Client: The target is a cupin type-2 domain-containing protein from Bdellovibrionota, possibly just one domain of it. The site spans several strands and their neighbouring loops.

Target sequence: MVAKLMVLVFFLSSALHAKEGVATMKDSIQNKVVFQKESKAVSVLFSEGFKAVGIGLLKGQLLEKHSTATPAFLFVHEGKVEFRINGKKLQLQSGDFVKIPKVEEHEIEAIEDARLILVK

Starting minibinder, 67 residues: SPDEILARRLVIAITAASKKVEQAGNPSPEDLTRLIYLLNKLKATYKRMGKPEEIKQAIESMVQELI

Backbone model:
Amino acid sequence: MVAKLMVLVFFLSSALHAKEGVATMKDSIQNKVVFQKESKAVSVLFSEGFKAVGIGLLKGQLLEKHSTATPAFLFVHEGKVEFRINGKKLQLQSGDFVKIPKVEEHEIEAIEDARLILVK
Amino acid sequence: SPDEILARRLVIAITAASKKVEQAGNPSPEDLTRLIYLLNKLKATYKRMGKPEEIKQAIESMVQELI
Repeated sequence: MVAKLMVLVFFLSSALHAKEGVATMKDSIQNKVVFQKESKAVSVLFSEGFKAVGIGLLKGQLLEKHSTATPAFLFVHEGKVEFRINGKKLQLQSGDFVKIPKVEEHEIEAIEDARLILVK
Repeated sequence: SPDEILARRLVIAITAASKKVEQAGNPSPEDLTRLIYLLNKLKATYKRMGKPEEIKQAIESMVQELI
């Protein structure tokens, strides 16, 4: 019982300190966004006042057609995608971004395996 | 079938995960990610089972609401 209590106290203390450390605030899109064979990969990276979402698409996978109530910012971290909005097609590669107007339906197809960050 | 068993287990897990997200005023990134993962896995499972497109579209709509 004493050993279990000491482990619990250590765990709770570590969790409190984790709120403050720079090392505990760091992660990587490669770690958080793991490609899925049968579906797009989605990892919510941040959700406090705004949302930052990591999206992984193997070649041919889609972020299916949809719209949002708020505007969004989409960044291509790696790979190549086709972004489709209002009959337009934009080819996006690593380092490219698009501003997505609210309510506008859009769709994304991976032309090459891609990792994206969506902020809204 | 294995897919039927998996689908039933996924529905149970999704029910629990969505209640946790719904009850939170500000759901954690981890809870949101887990719910989205389970929903995508159910969609893929229903696709293998040949379920109607409307069911898969309903699941996708839920995923899009969480993104």

How do they meet?

Consultant: The binder's second helix runs along target residues E38 to F46. Its third helix reaches the target's K40, E64 and H66, and its last residue, I67, rests against target V42 and V53. Every structure and outcome here is computed rather than measured. Each variant is compared with the parent sequence, meaning the best design so far.

Client: What happens with L32D and Q64E together?

Consultant: The pair is predicted to bind worse and is dropped. Position 32 still meets target V44, but now sets a charge against a hydrophobic side chain. Position 64 stays against target H66 but loses its hydrogen bond to it. Either edit could be responsible.

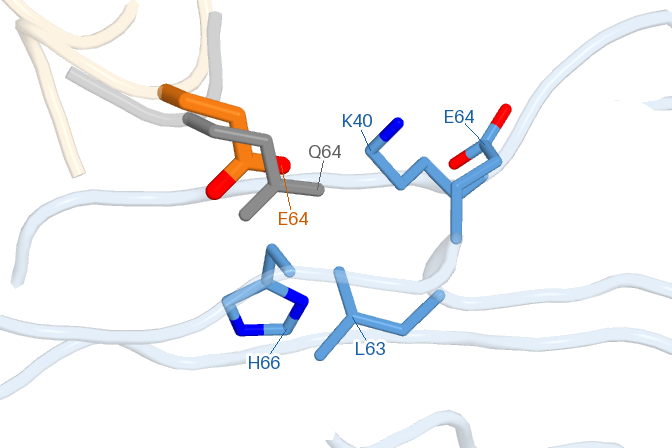
Q64E near target K40, L63, E64 and H66, with the old side chain gray, the new one orange and target residues blue. Dashes in these pictures mark polar contacts in a single prediction; a bond that most other predictions lack is treated as absent in the text.

Client: And P29M with Q64L?

Consultant: They are expected to hurt, so neither stays. Methionine adds target L45 to proline's contacts with V44 and F46, while leucine touches target H66 without glutamine's hydrogen bond. Their effects can't be separated.

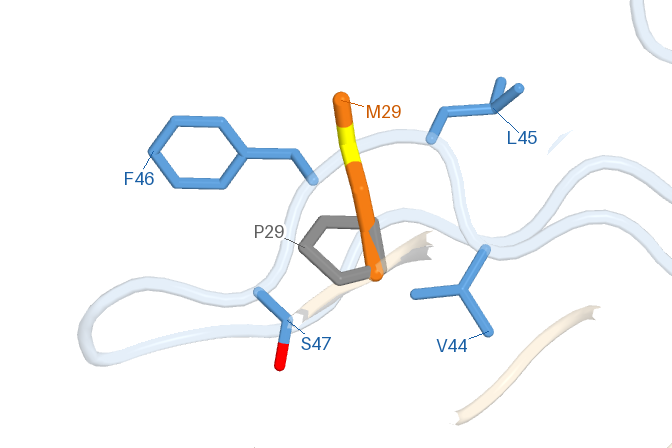
P29M beside target V44, L45, F46 and S47.

Client: What about T33Y and I36D, in the second helix?

Consultant: That variant is predicted to bind far worse, and it cannot be placed reliably on the target. In the parent sequence, T33 touches target S43 and hydrogen-bonds to the V44 backbone, while I36 lies against target V42. Tyrosine's bulk, aspartate's charge or both may disrupt that fit.

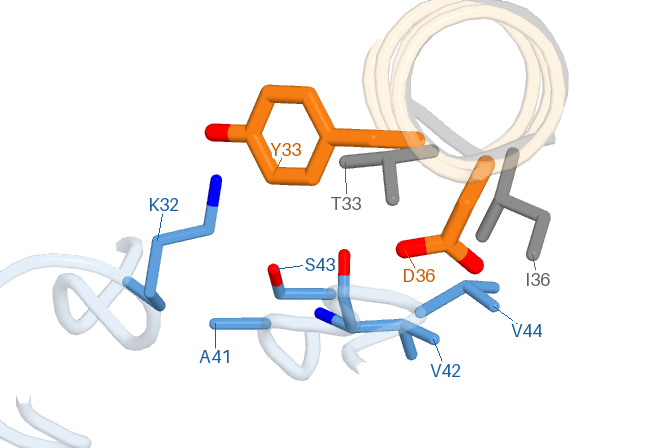
T33Y and I36D laid onto the parent's pose, near target V42, S43 and V44.

Client: Suppose P29M comes with N40T.

Consultant: This is predicted to be very damaging, with no dependable binding arrangement. Binder N40 normally touches target S39, and a shorter, branched threonine may suit that helical position poorly, but no variant isolates it.

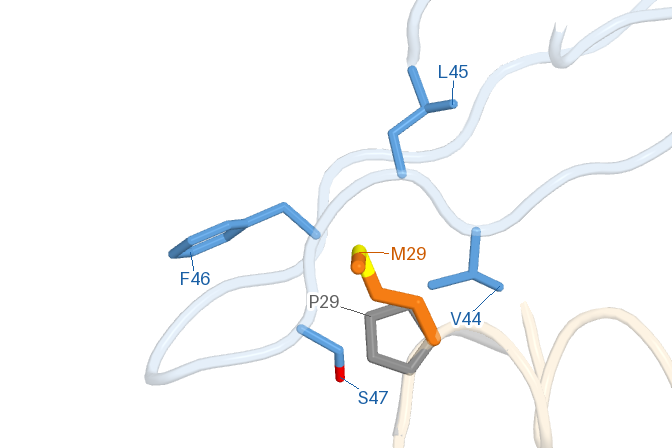
P29M laid onto the parent's pose, beside target V44 through S47.

Client: How do P29E and A44N fare?

Consultant: They are predicted to be tolerated, without a gain, so the parent sequence stands. Glutamate keeps the target V44 and F46 contacts and hydrogen-bonds to the S47 backbone, but approaches the similarly charged E48. Asparagine adds a hydrogen bond to the backbone of target E38, while binder N40 loses target S39. Gains and costs may cancel.

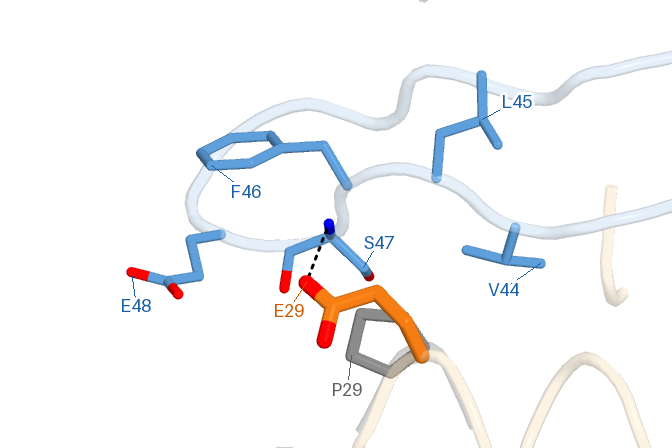
P29E alongside target V44 through E48.

Client: What does K56L do in the third helix?

Consultant: It is predicted to bind better, and this variant becomes the parent sequence. Neither lysine nor leucine steadily touches the target, and binder A44 eases away from target E38, so the contacts don't explain the gain. Leucine might stabilize the binder's own fold.

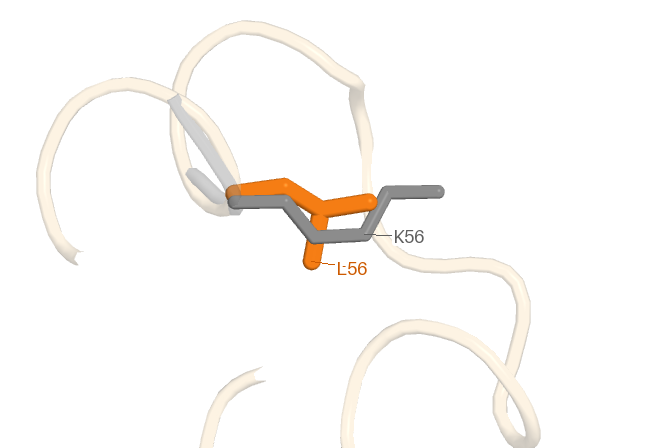
K56L, with no target residue close enough to draw.

Client: And P29Y alone?

Consultant: It is expected to hurt badly. Proline now touches target V44, L45 and F46. Tyrosine keeps those, extends to S47 and E48, and hydrogen-bonds to E48. The added contacts don't account for the loss; perhaps the ring is awkwardly large for this end of the helix.

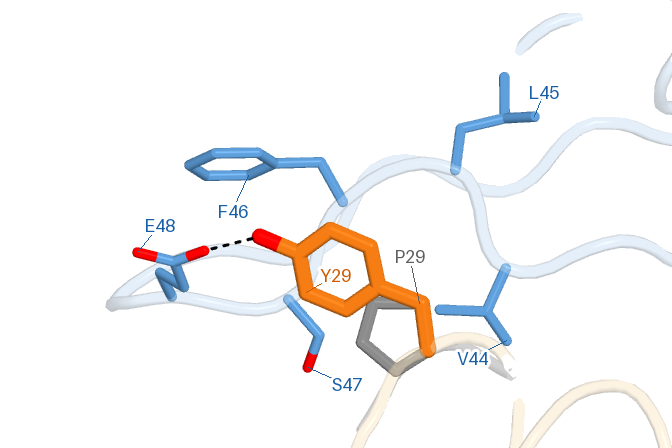
P29Y near target V44 through E48.

Client: What if the last residue changes, with I67A?

Consultant: Predicted binding is far worse. Isoleucine sits against target V42 and V53, whereas alanine only grazes them. The binder shifts, its Y37 meeting target Q36 and its N40 leaving target S39. This suggests that the terminal side chain is a hydrophobic anchor.

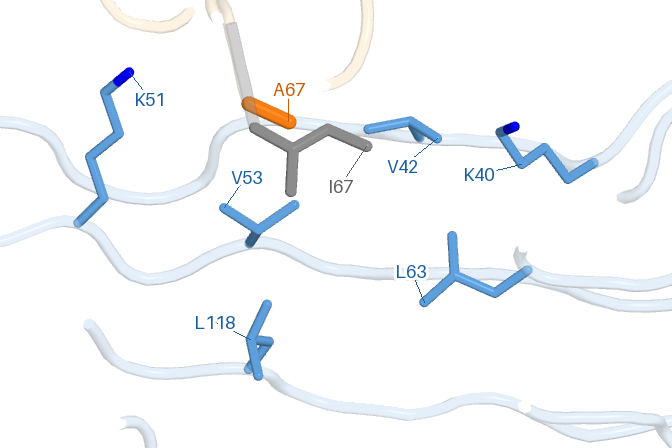
I67A with target V42, K51, V53 and L118.

Client: How about A44R, in the second helix?

Consultant: It is predicted to be highly damaging. Alanine only brushes target E38, while arginine forms a salt bridge with it, and binder N40 loses target S39. Binder R48 already pairs with that glutamate, so another arginine may bring more crowding than benefit.

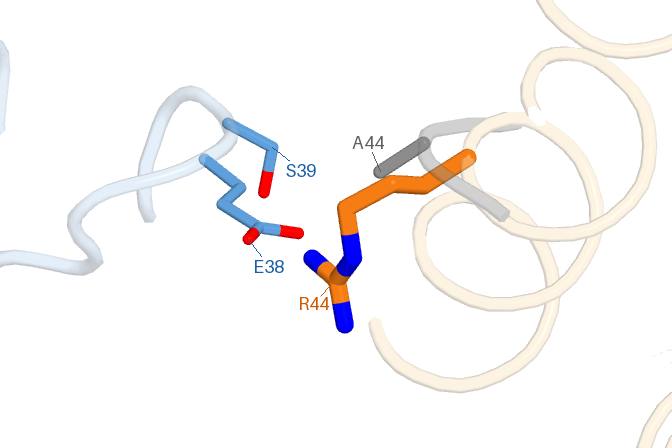
A44R beside target E38 and S39.

Client: What comes of R34L with Q64I?

Consultant: The pair is expected to help, and both edits join K56L in the parent sequence. Position 34 has no lasting target contact before or after. Isoleucine stays against target H66 without the hydrogen bond, so that bond appears dispensable. Binder K43 also no longer sits close to target K40, possibly easing repulsion. Neither edit can take the credit alone.

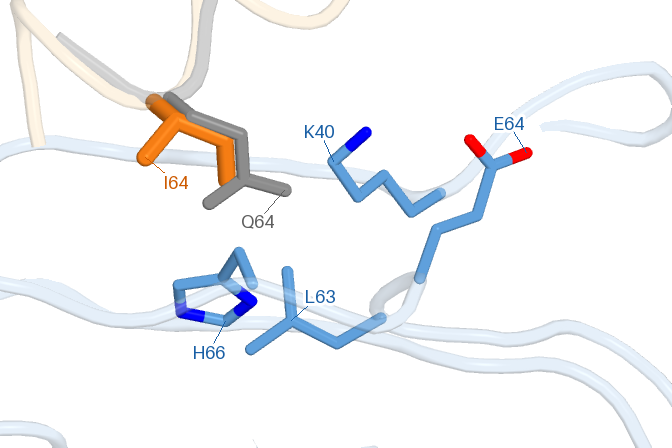
Q64I near target K40, L63, E64 and H66.

Client: And I55D, in the third helix?

Consultant: It is predicted to be advantageous and is carried forward too. Neither residue holds a contact with the target, but binder N40 gains a hydrogen bond to the backbone of target K40. The benefit may be indirect, through how the helices settle.

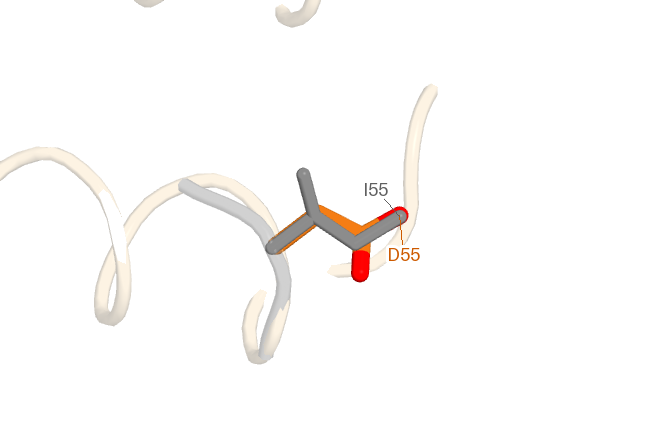
I55D, with no target residue near enough to show.

Client: What does I67G do to this parent sequence?

Consultant: The variant is predicted to bind far worse. Glycine makes a backbone hydrogen bond to target K120 but gives up V42 and V53. Contacts appear elsewhere with target L45 and Q36, yet binder N40 loses its new hydrogen bond, and A44 and R48 no longer nestle against target E38. As with alanine, losing the hydrophobic anchor seems to unsettle distant contacts.

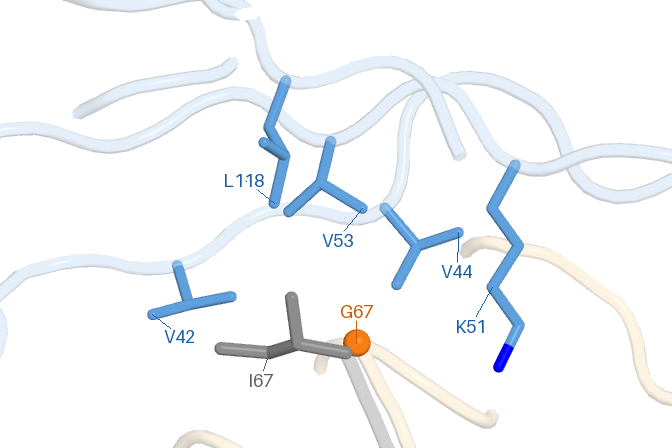
I67G among target V42, V44, K51, V53 and L118.

Client: What about I36W?

Consultant: It is expected to hurt severely. Isoleucine fits against target V42, whereas the tryptophan variant has no trustworthy placement. Tryptophan is hydrophobic too, so size or shape is the likelier problem.

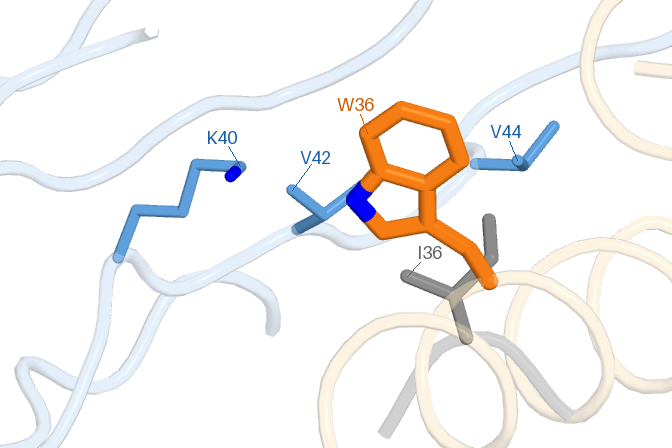
I36W near target K40, V42 and V44.

Client: How does A44R fare in the current parent sequence?

Consultant: It is again predicted to bind far worse. Arginine keeps alanine's contact with target E38, adds a salt bridge there, and hydrogen-bonds to target Q36 and S39. However, binder N40 loses its bond to the target backbone, and binder R48 sits less snugly against E38. The new interactions may come at the expense of more useful ones.

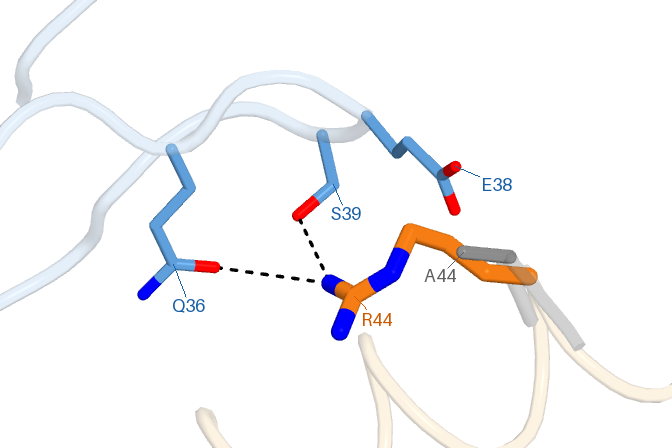
A44R with target Q36, E38 and S39.

Client: And I36Y?

Consultant: That is predicted to be very damaging. In place of isoleucine's defined contact with target V42, the whole binding arrangement becomes uncertain. Together with tryptophan, this suggests there is little room for an aromatic ring.

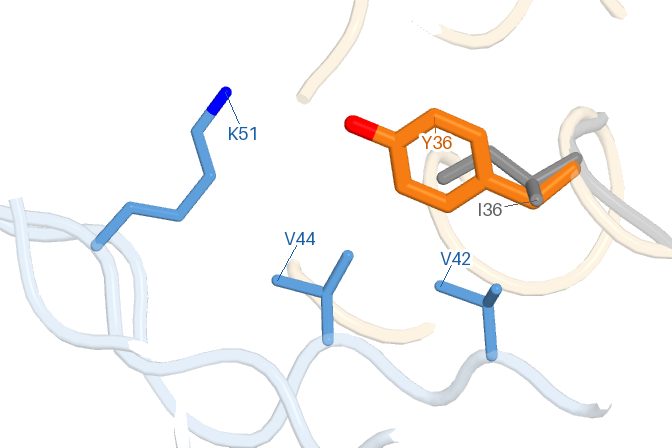
I36Y laid onto the parent's pose, near target V42, V44 and K51.

Client: What happens with I64H?

Consultant: It is predicted to bind worse, so isoleucine stays. Histidine keeps target H66 and adds L63, while binder R48 loosens against target E38. A nonpolar side chain may suit the spot better than this polar ring, though the contacts leave the cause open.

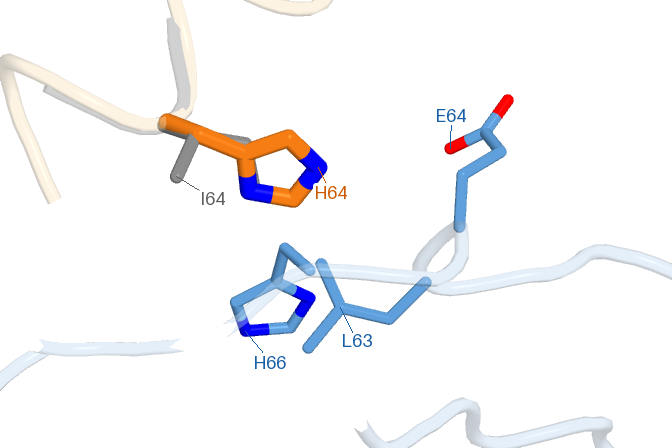
I64H beside target L63, E64 and H66.

Client: How does L32M compare?

Consultant: It is predicted to bind about equally well, and leucine is retained. Both side chains lie against target V44, so flexible, nonpolar methionine seems able to do the same job.

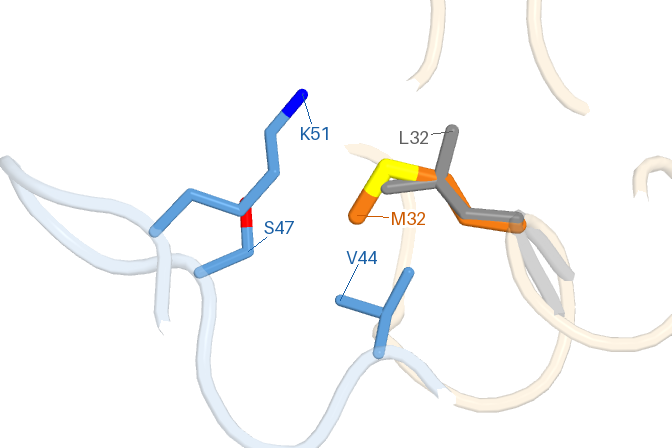
L32M near target V44, S47 and K51.

Client: And N26E, in the loop before the second helix?

Consultant: It is expected to make little difference and isn't kept. Asparagine just skims target S47, while glutamate touches target E48 and hydrogen-bonds to the G49 backbone. At the edge of the site, such a bond may offer little over bonding with water.

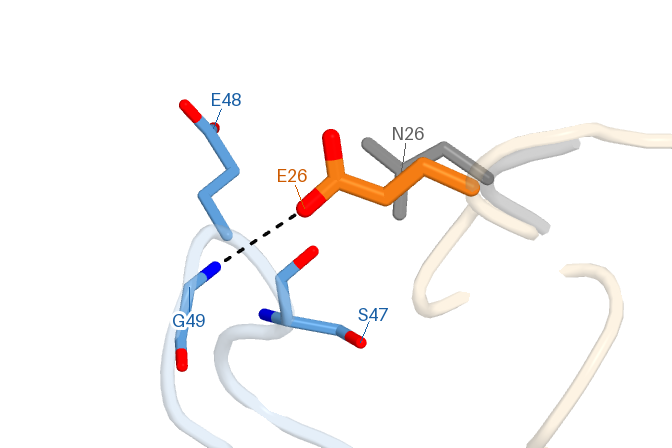
N26E alongside target S47, E48 and G49.

Client: What about P29W?

Consultant: It is predicted to bind far worse. Tryptophan keeps proline's contacts with target V44 and F46, spreads over L45, S47 and E48, and hydrogen-bonds to the S47 backbone. As with tyrosine, broader contact doesn't help, which suggests a large ring is a poor fit here.

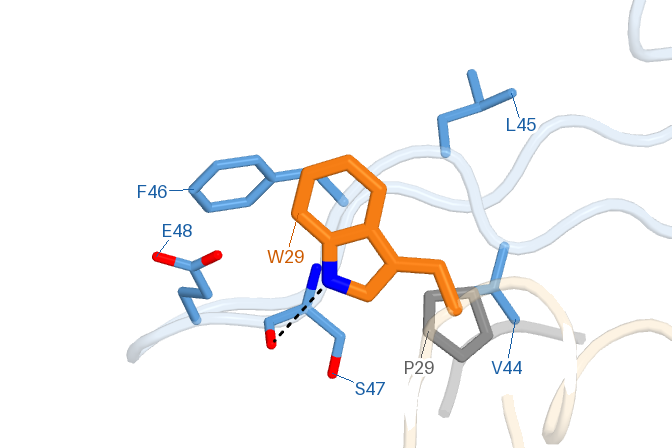
P29W beside target V44 through E48.

Client: Which design comes out best overall?

Consultant: The one carrying R34L, I55D, K56L and Q64I. It is predicted to bind far better than the start, and its interface is modelled with confidence. Of the edited positions, only 64 steadily touches the target.

Final sequence: SPDEILARRLVIAITAASKKVEQAGNPSPEDLTLLIYLLNKLKATYKRMGKPEEDLQAIESMVIELI

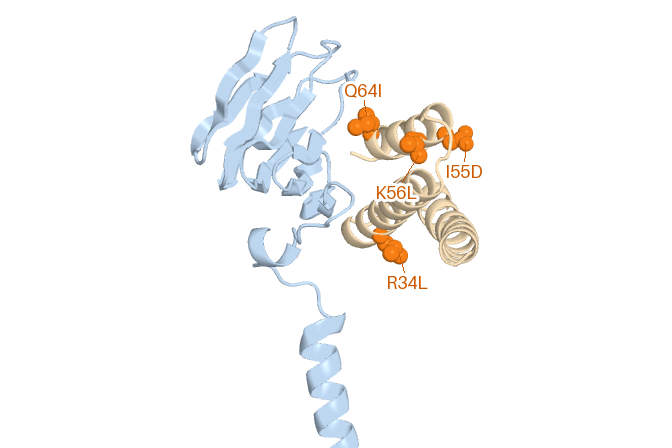
The final complex, with the target pale blue, the binder pale orange and the side chains changed from the start as orange spheres.

Client: So what does this target want from a binder?

Consultant: The predictions favor moderately sized nonpolar side chains over the target's strands: binder P29 against V44 and F46, leucine or methionine at 32 against V44, I36 against V42, and I67 against V42 and V53. Isoleucine at 64 also suits the target's H66 loop.

Around these, the favored design keeps polar partners. Binder T33 and N40 hydrogen-bond to the target backbone at V44 and K40. Binder K43, R48 and E60 form salt bridges with target E64, E38 and K40, respectively, though no variant edits those three binder residues.

The predictions argue against large aromatics at binder positions 29 and 36, arginine at 44, histidine at 64 and trimming I67. Aspartate at 32 or 36 is suspect too, but appears only in paired edits. Extra contacts often accompany worse predicted binding, so the modelled outcomes favor preserving the existing fit and exploring helix positions that don't touch the target.